Antibody variants against a Limosilactobacillus fermentum mannose-6-phosphate isomerase

The target is mannose-6-phosphate isomerase from Limosilactobacillus fermentum, possibly a single domain of it.

Target sequence: MDMQVDEVVIPAATSFTWDDTSQNLILIVLAGHLFFNDQVAGPDQTLVVPAGQTTTLTVDGQEALHALLMVHQAPTMLAAPLLGC

The binder is an antibody Fv with this starting sequence: VH: EVQLVQSGAEVKKPGASVKVSCKASGYTFTDHYMHWVRQAPGQGLEWIGYINPPLDTTTYARKFQGRVTMTADTSTSTVYMELSSLRSEDTAVYYCARQASDGTTELAYWGQGTLVTVSS VL: DVQVTQSPSSLSASVGDRVTITCRSSQSVKDSNGKSMLSWYLHKPGKAPQLLIYEASTRASGVPDRFSGSGSGTDFTLTISSLQPEDFATYYCQQNFESPFTFGQGTKVEIK

Structure prediction before any mutation:
């Protein structure tokens, strides 16, 4: 499975939204702190944001966010093999 | 219309604390960061810190770390800045200022300013 | 911390003059979209600061087009193409990239 990895730099005191129906968002924090619901991810931590709902992520604290960004296709919950009738 | 209305002028002695309020109206209070900035007489603008009301998170300039506390009261749409252990060099006009949006960091809306005078 | 150095500290000019003020940050303030997080403000005694320019070159709503900003990364310029009587004030740049969101020292523009 090929995963495209992008580096992102986002100013402190900002928010952005993940609003994708089919792709999970994976963020590996290199610097700064990223808030997601009641979770926080700092340097060397990974945050996974699930597909299928609108999620707001916030960059707070002293530093701008430096992170590696990846997307991963969320599994389809089709039951076709289970219907092998 | 966005409005930021600050509490009135204060006179304090060295070693005291001051708490300045900033009442917001004309927007959804919990959608936007609030910053505090000051200007001492004859000096430039100096950034103090910010508060993010929905997360109740704060970040302060290192110079003020340990002396400043920012809080938000969502029921009154009011931000407070408390500065302790006051010194004469803390004499300044203190401004609250809101970011233009939650996705951009420029300070588009400003309170009228609160003069804090620290004198012996 | 990102340091921000503004020059000149003051200047004298006449109505109609072209005025140029520079701002330099100690580190890049550019995000991954190529936007430079640098703002310019006008400040008059007794009044709150007024946003003029954000993201280095974008004019805030209601700001006259005689005000323009340029630059990217670390080196920035505010230009007033034809100075008006209401433009005699102190101008500040601010980096908006990370805490502390530092202001320049200010440039006082005085009538000659």
């Amino acid at each position: 499975m090929d995963m495209q990895v992008d580096e992102v730099v986002i100013p402190a005191a900002t928010s952005f939204t993940w609003d994708d129906t089919s792709q999970n968002l994976i963020l590996i924090v290199l610097a700064g702190h990223l808030f997601f619901n009641d979770q926080v991810a700092g340097p060397d931590q990974t945050l996974v944001v699930p597909a299928g709902q609108t999620t707001t992520l916030t960059v707070d604290g002293q530093e701008a966010l430096h992170a590696l960004l990846m997307v991963h296709q969320a599994p389809t919950m089709l039951a076709a093999p289970l219907l092998g009738c | 219309e966005v409005q930021l209305v600050q509490s009135g002028a204060e006179v304090k002695k060295p070693g005291a604390s001051v708490k300045v309020s900033c009442k917001a109206s004309g927007y959804t209070f919990t959608d936007h960061y609030m910053h505090w900035v000051r200007q001492a007489p004859g000096q430039g603008l100096e950034w103090i810190g910010y508060i993010n009301p929905p997360l109740d998170t704060t970040t302060y300039a290192r110079k003020f770390q340990g002396r400043v506390t920012m809080t938000a009261d969502t029921s009154t749409s009011t931000v407070y800045m408390e500065l302790s252990s006051l010194r004469s060099e803390d004499t300044a006009v203190y401004y609250c200022a809101r970011q233009a949006s939650d996705g951009t960091t420029e300070l588009a809306y400003w309170g009228q300013g609160t003069l804090v005078t620290v004198s012996s | 911390d990102v340091q921000v150095t503004q020059s000149p500290s003051s200047l004298s000019a006449s109505v109609g003059d072209r005025v140029t003020i520079t701002c330099r940050s100690s580190q890049s303030v550019k995000d991954s979209n190529g936007k430079s997080m640098l703002s310019w403000y006008l400040h008059k005694p007794g009044k709150a600061p007024q946003l003029l320019i954000y993201e280095a070159s974008t004019r805030a709503s209601g700001v006259p087009d005689r005000f323009s900003g340029s630059g990217s990364g670390t080196d920035f310029t505010l230009t007033i193409s034809s100075l008006q009587p209401e433009d005699f004030a102190t101008y500040y740049c601010q980096q908006n990239f990370e805490s502390p969101f530092t202001f320049g020292q200010g440039t006082k523009v005085e009538i000659k």

The site is a patch of strands and loops, formed mainly by the target stretches from Glu7 to Ser15 and Thr58 to His66, along with Phe35. Binder residues are marked HC (heavy chain) or LC (light chain) and numbered sequentially along each chain, not by an antibody scheme. All structures and binding effects here are computed, not measured. Each variant is made from, and compared with, the best design so far, called the parent.

Introducing HC N52Q and LC D31Y into the starting design sharply lowers its predicted affinity. In the parent, HC Asn52 sits at the edge of target Thr58 and Asp60, while LC Asp31 rests against target Pro11. Both replacements are larger and may crowd the interface, but the variant cannot be placed reliably on the target, and neither change can be singled out.

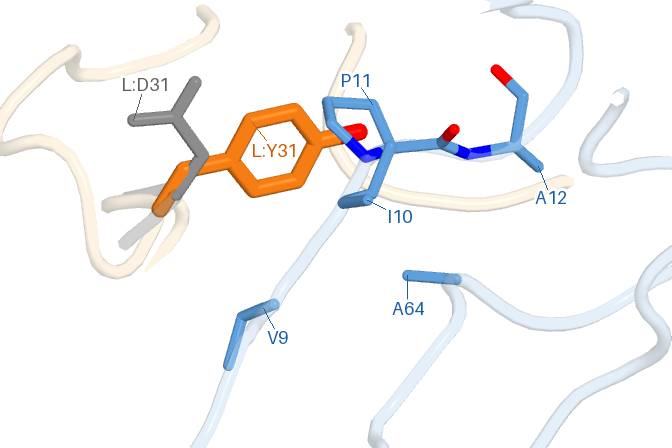
LC D31Y laid onto the parent's pose, with the old side chain in gray, the new one in orange, and target Val9 to Ala12 and Ala64 in blue. These views use one predicted model apiece and draw its polar contacts as dashes; the text follows the consensus of the predictions, so the two can differ.

Under HC D102Y and HC G103I, predicted affinity moves steeply downward. In the parent's CDR-H3, Asp102 makes a backbone-to-backbone hydrogen bond with target Ser15, and the adjacent glycine grazes target Thr14 and Ser15. Two bulky residues may distort this part of the loop, though there is no dependable pose to show it.

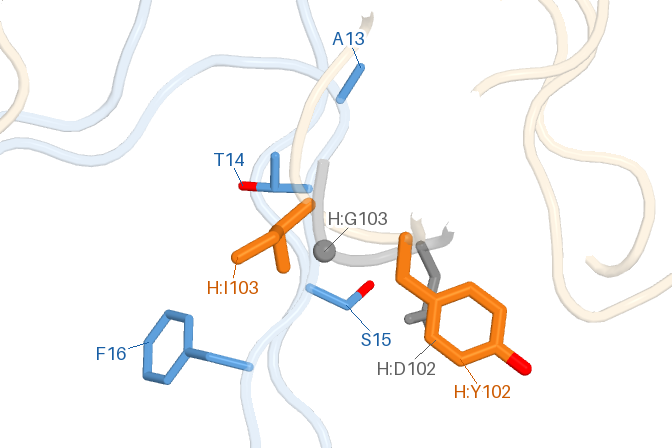
HC D102Y and HC G103I laid onto the parent's pose, beside target Ala13 to Phe16.

For binding to the target, HC N52K alone is predicted to be very harmful. A lysine near target Asp60 might look like a route to a salt bridge, yet the variant has no convincing bound arrangement. The space that the short asparagine occupies beside target Thr58 and Asp60 may not admit a longer side chain, which would also fit the earlier glutamine variant.

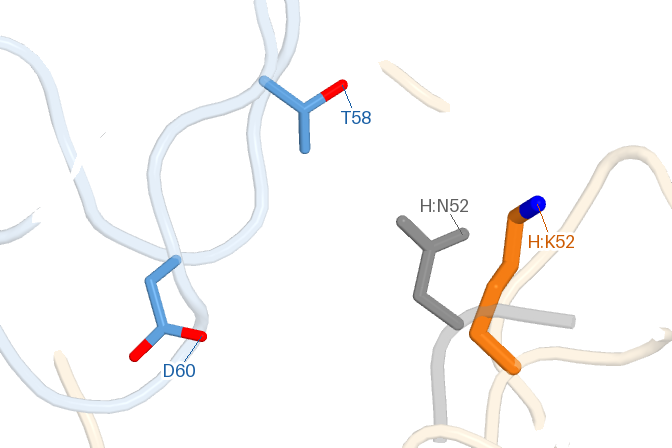
HC N52K beside target Thr58 and Asp60.

HC G103T seems to enhance predicted affinity, and this variant becomes the parent. The threonine only brushes target Thr14 and Ser15, as the glycine does, while HC Tyr33 gains contact with target Thr58. The local contacts do not explain the gain. One possibility is that threonine, which allows fewer backbone shapes than glycine, steadies CDR-H3.

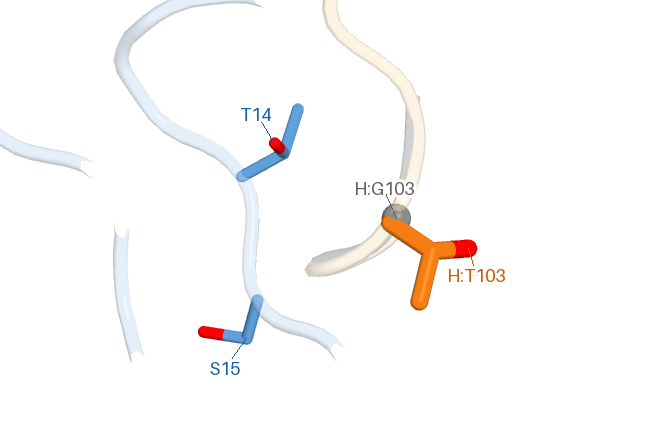
HC G103T beside target Thr14 and Ser15.

In terms of modelled binding, HC D102Y with LC S32Y is a large step backward from the parent. HC Tyr102 keeps the backbone bond to target Ser15 and also lies against that residue. LC Tyr32, in CDR-L1, retains contact with target Val8 and Val9 and reaches Ile10. It keeps the backbone pairing with target Val9 but lacks the serine's additional hydrogen bond there. Elsewhere LC Phe101 gains contact with target Ala13 relative to this parent, while HC Tyr33 loses target Thr58 and HC Leu55 loses target Phe35. The added aromatic surface apparently does not repay these losses.

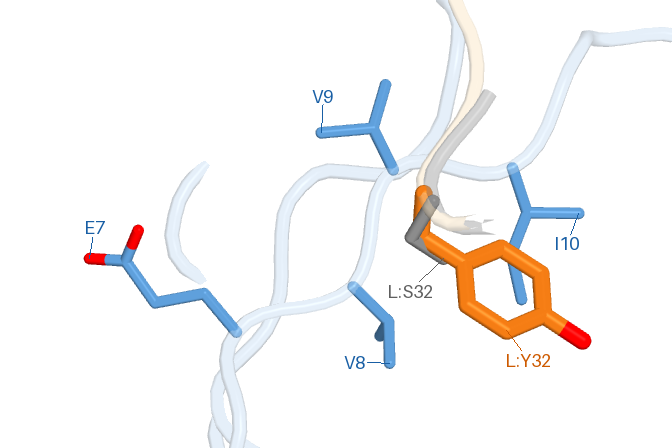
LC S32Y beside target Glu7, Val8, Val9 and Ile10.

Introducing HC Y33F and LC N96G raises predicted affinity, and both changes are carried forward. In CDR-H1, Phe33 still covers target Ala13, Thr58 and Asp60, but has no hydroxyl to bond with Asp60. HC Tyr50 now hydrogen bonds to that aspartate instead. LC position 96 stays at the fringe of target Pro11, and LC Phe97 loses its contact with the proline. The ring at HC position 33 thus seems to matter more than the hydroxyl, although the gain cannot be assigned to either change.

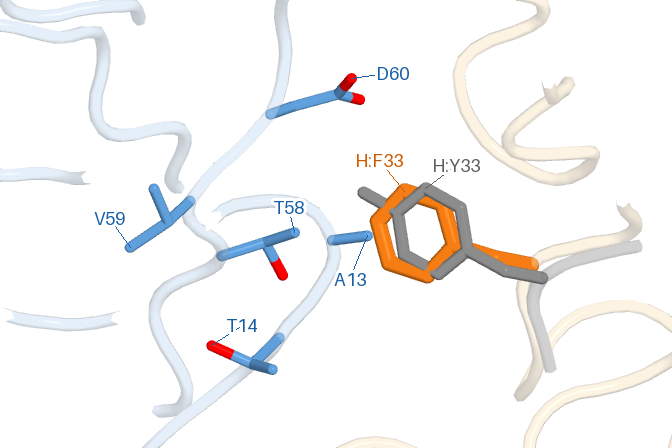
HC Y33F among target Ala13, Thr14 and Thr58 to Asp60.

With HC T103S and LC E98Q, computed affinity falls a long way. The parent's HC Thr103 has only glancing contact with the target, whereas LC Glu98, in CDR-L3, lies against target Glu63 and Ala64 and hydrogen bonds to the Ala64 backbone. Both changes are conservative, yet no reliable pose results. Glutamine may be a poorer acceptor for that bond, or serine may loosen CDR-H3.

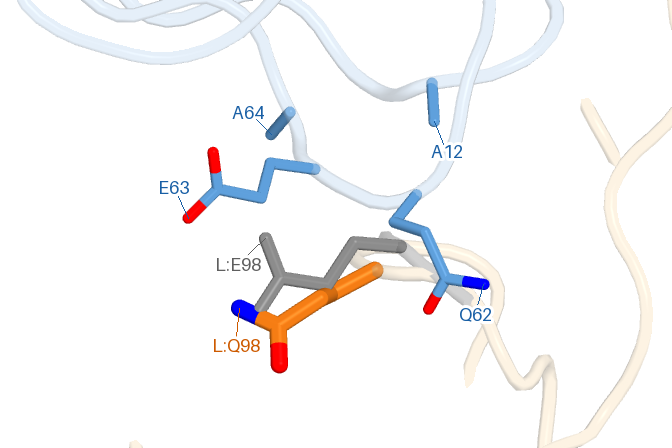
LC E98Q laid onto the parent's pose, near target Ala12 and Gln62 to Ala64.

For binding, HC L55M with LC E98G is expected to be very damaging. Methionine replaces the leucine that meets target Phe35, and glycine removes the side chain lying along target Glu63 and Ala64. The new contacts are uncertain. Both variants that replace LC Glu98 fare badly, which suggests that the glutamate matters, but each carries another change as well.

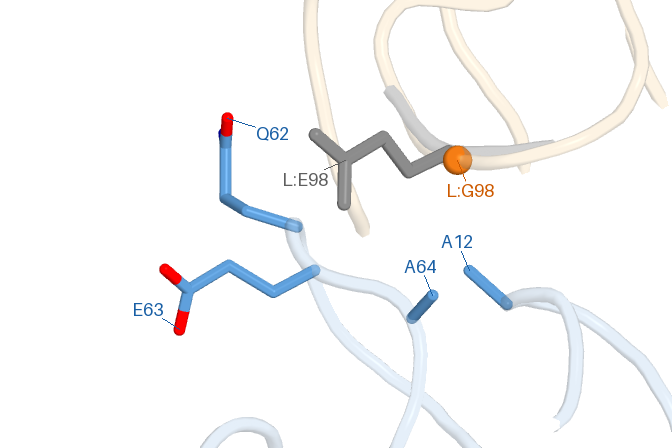
LC E98G laid onto the parent's pose, near target Ala12 and Gln62 to Ala64.

HC F33E appears to diminish predicted affinity greatly. It removes the ring that spans target Ala13, Thr58 and Asp60, and leaves no trustworthy model of the complex. Lost packing and repulsion between the new carboxylate and target Asp60 are both plausible causes.

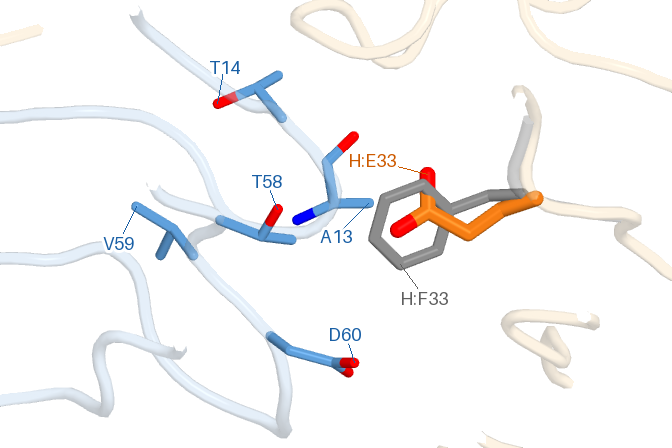
HC F33E laid onto the parent's pose, among target Ala13, Thr58 and Asp60.

In predicted binding, LC D31W is a step back from the parent. Tryptophan keeps the aspartate's contact with target Pro11 and extends to Ile10, and HC Phe33 picks up target Thr14. These added contacts do not account for the decline. A small, polar side chain may simply suit this part of CDR-L1 better.

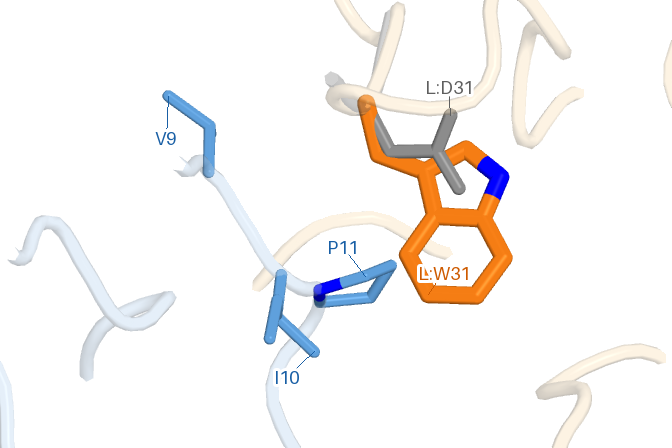
LC D31W beside target Val9, Ile10 and Pro11.

Introducing HC F33V and LC S99E lowers modelled affinity by a wide margin, and the bound pose becomes uncertain. Valine is hydrophobic but probably too short to bridge target Ala13, Thr58 and Asp60 as the ring does. The parent's LC Ser99 sits against target Gln62 and pairs with its backbone, so a glutamate there could bring like charge close to target Glu63. Either change could be responsible.

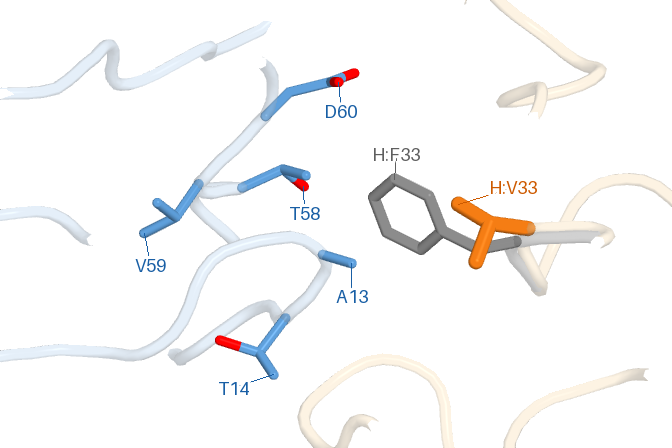
HC F33V laid onto the parent's pose, among target Ala13, Thr58 and Asp60.

Under HC T103H and LC D31L, expected affinity drops sharply. The histidine, like the threonine, only skims target Thr14 and Ser15. The leucine widens the contact at target Pro11 to include Val9 and Ile10, and HC Phe33 gains target Thr14. However, backbone hydrogen bonds disappear between LC Ser32 and target Val9, and between the framework residue HC Tyr60 and target Gln62. The binder may be shifting slightly, trading well-aligned bonds for hydrophobic contact.

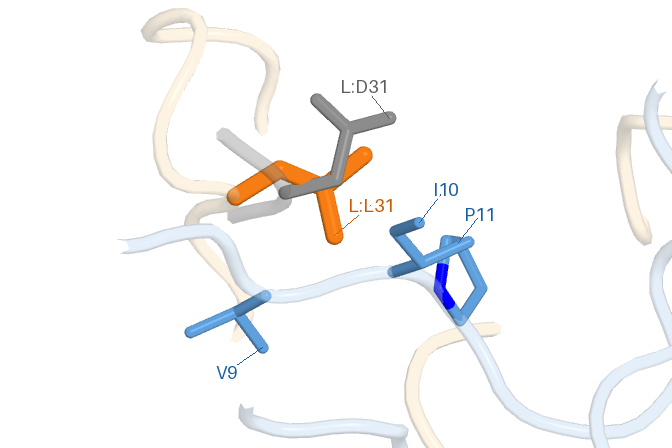
LC D31L beside target Val9, Ile10 and Pro11.

For target binding, LC F101I is computed to be strongly detrimental. The parent's phenylalanine in CDR-L3 presses against target Ala12 and Ala13, while isoleucine makes no lasting contact with the target. LC Phe97 regains target Pro11, evidently without compensating. Alanines project very little from a surface, so reaching them probably takes the length and breadth of the ring.

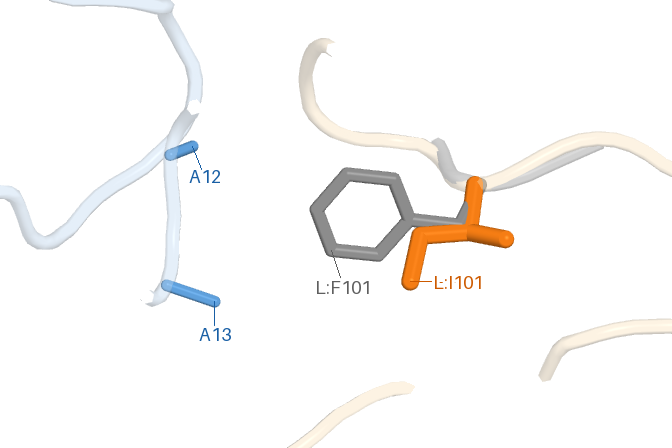
LC F101I beside target Ala12 and Ala13.

HC T57Y with LC S32L seems to weaken predicted affinity severely. In CDR-H2, the tyrosine lies against target Phe35 and Asp60 but gives up the threonine's hydrogen bond to Asp60. LC Leu32 contacts target Val8 and Ile10 and keeps the backbone pairing with Val9, but loses the serine's packing and additional hydrogen bond there. Each change swaps a small hydrogen-bonding residue for bulk, a likely cost at either position.

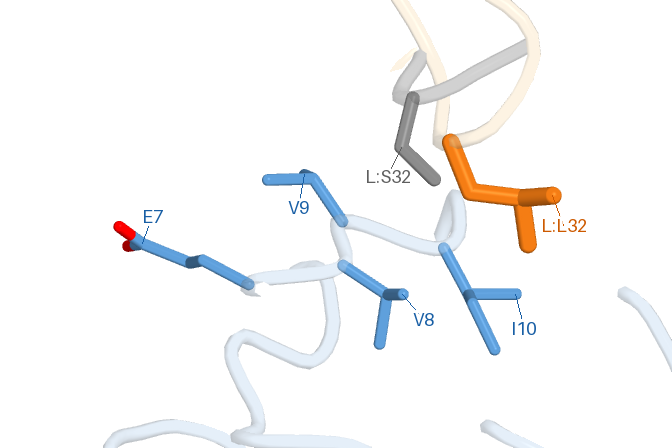
LC S32L beside target Glu7, Val8, Val9 and Ile10.

In terms of computed binding, HC T105R is a major step backward. This CDR-H3 threonine lies against target Ala13 in the starting design, in an area also occupied by the binder's aromatic rings. There may be little room for a long, charged arginine, although its contacts cannot be modelled with confidence.

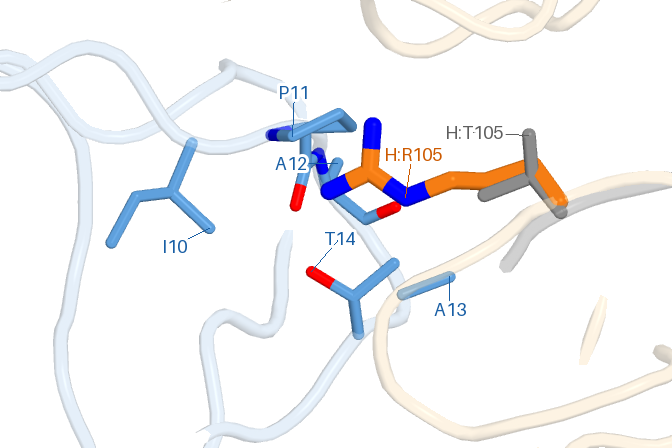
HC T105R laid onto the parent's pose, along target Ile10 to Thr14.

Introducing HC P54K and HC D102Q raises predicted affinity, making this variant the parent. Neither proline nor lysine at HC position 54 holds a contact with the target, and HC Gln102 keeps the aspartate's backbone bond to target Ser15, so these contacts leave the gain unexplained. Both changes make the binder's net charge more positive, which may suit an acidic target, but their effects are not separated.

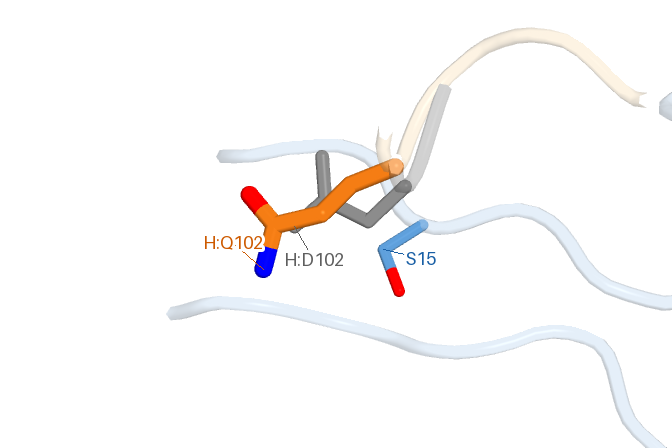
HC D102Q beside target Ser15.

With HC F33Y and HC Q102D, modelled affinity moves far downward. These changes restore the starting residues at the ring over target Ala13, Thr58 and Asp60 and at the backbone link to target Ser15. No credible pose emerges, even though earlier parents dock with both residues. Their effect may depend on the background, which now includes HC Lys54 and LC Gly96.

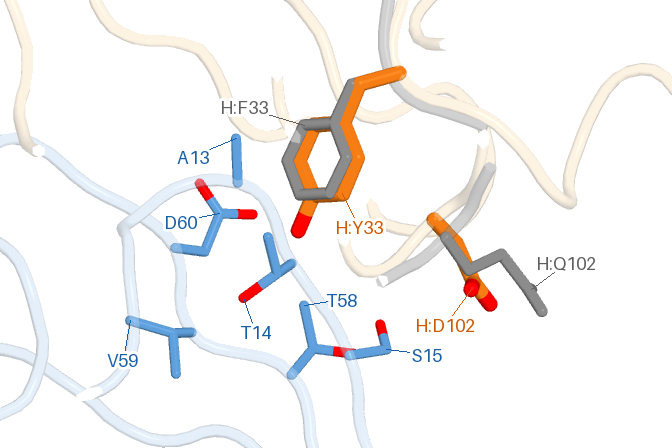
HC F33Y and HC Q102D laid onto the parent's pose, near target Ala13 to Ser15 and Thr58 to Asp60.

For binding to the target, HC Q99V is predicted to be harmful. The parent's glutamine reaches from CDR-H3 to hydrogen bond with the backbone of target Ala13. Valine is shorter and nonpolar, and makes no consistent target contact. HC Leu55 gains contact with target Thr58, but the lost bond probably outweighs it.

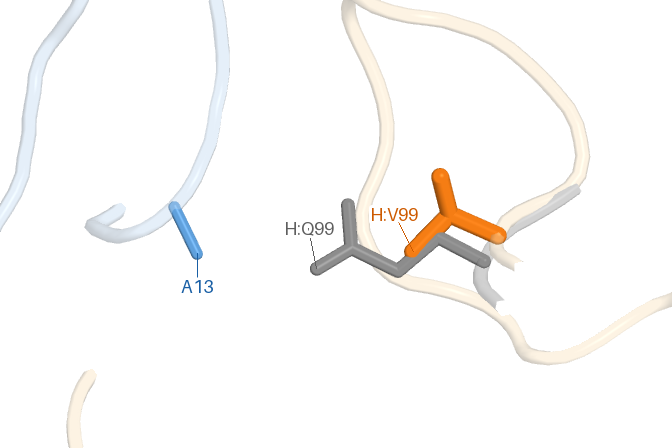
HC Q99V beside target Ala13.

The best design overall carries HC Y33F, HC P54K, HC D102Q, HC G103T and LC N96G. Its predicted binding is far better than that of the start, and its interface is modelled with confidence.

Its sequence is: VH: EVQLVQSGAEVKKPGASVKVSCKASGYTFTDHFMHWVRQAPGQGLEWIGYINPKLDTTTYARKFQGRVTMTADTSTSTVYMELSSLRSEDTAVYYCARQASQTTTELAYWGQGTLVTVSS VL: DVQVTQSPSSLSASVGDRVTITCRSSQSVKDSNGKSMLSWYLHKPGKAPQLLIYEASTRASGVPDRFSGSGSGTDFTLTISSLQPEDFATYYCQQGFESPFTFGQGTKVEIK

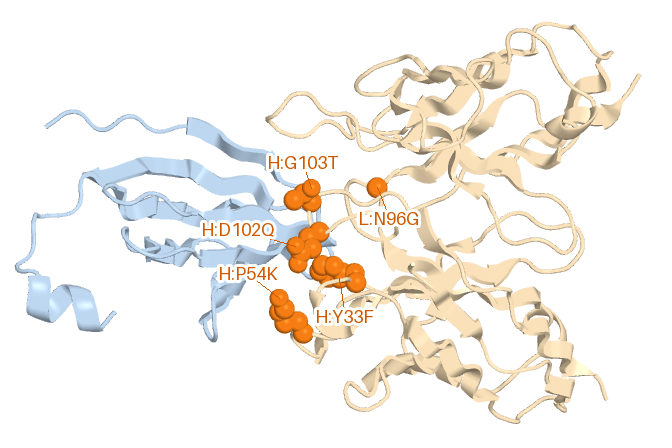
The whole final complex, with the target in pale blue, the binder in pale orange and the side chains that differ from the start as orange spheres.

Against this target, the predictions favor aromatic rings around target Ala12 and Ala13, supplied by HC Phe33, HC Tyr50 and LC Phe101, with HC Gln99 bonding to the Ala13 backbone. Target Asp60 is served by neutral hydrogen-bond donors at HC Tyr50, Asn52 and Thr57, the latter two preferably short, while HC Leu55 offers a hydrophobic surface to target Phe35. The target's exposed backbone carries much of the rest: Val9 bonds to the small LC Ser32, Ala12 to LC Phe97, Ser15 to HC Gln102, Gln62 to LC Ser99, and Ala64 to LC Glu98. Threonine is preferred to glycine at HC position 103, and a less negative heavy chain may help.

The predictions disfavor replacing the central rings with smaller or charged side chains, placing long basic residues at HC positions 52 and 105, and giving up the polar reach of HC Gln99. Variants that add bulk at LC positions 31 and 32 or replace LC Glu98 also rank lower, though most of that evidence comes from paired changes. Extra hydrophobic contact is not expected to help here when it costs the existing hydrogen bonds.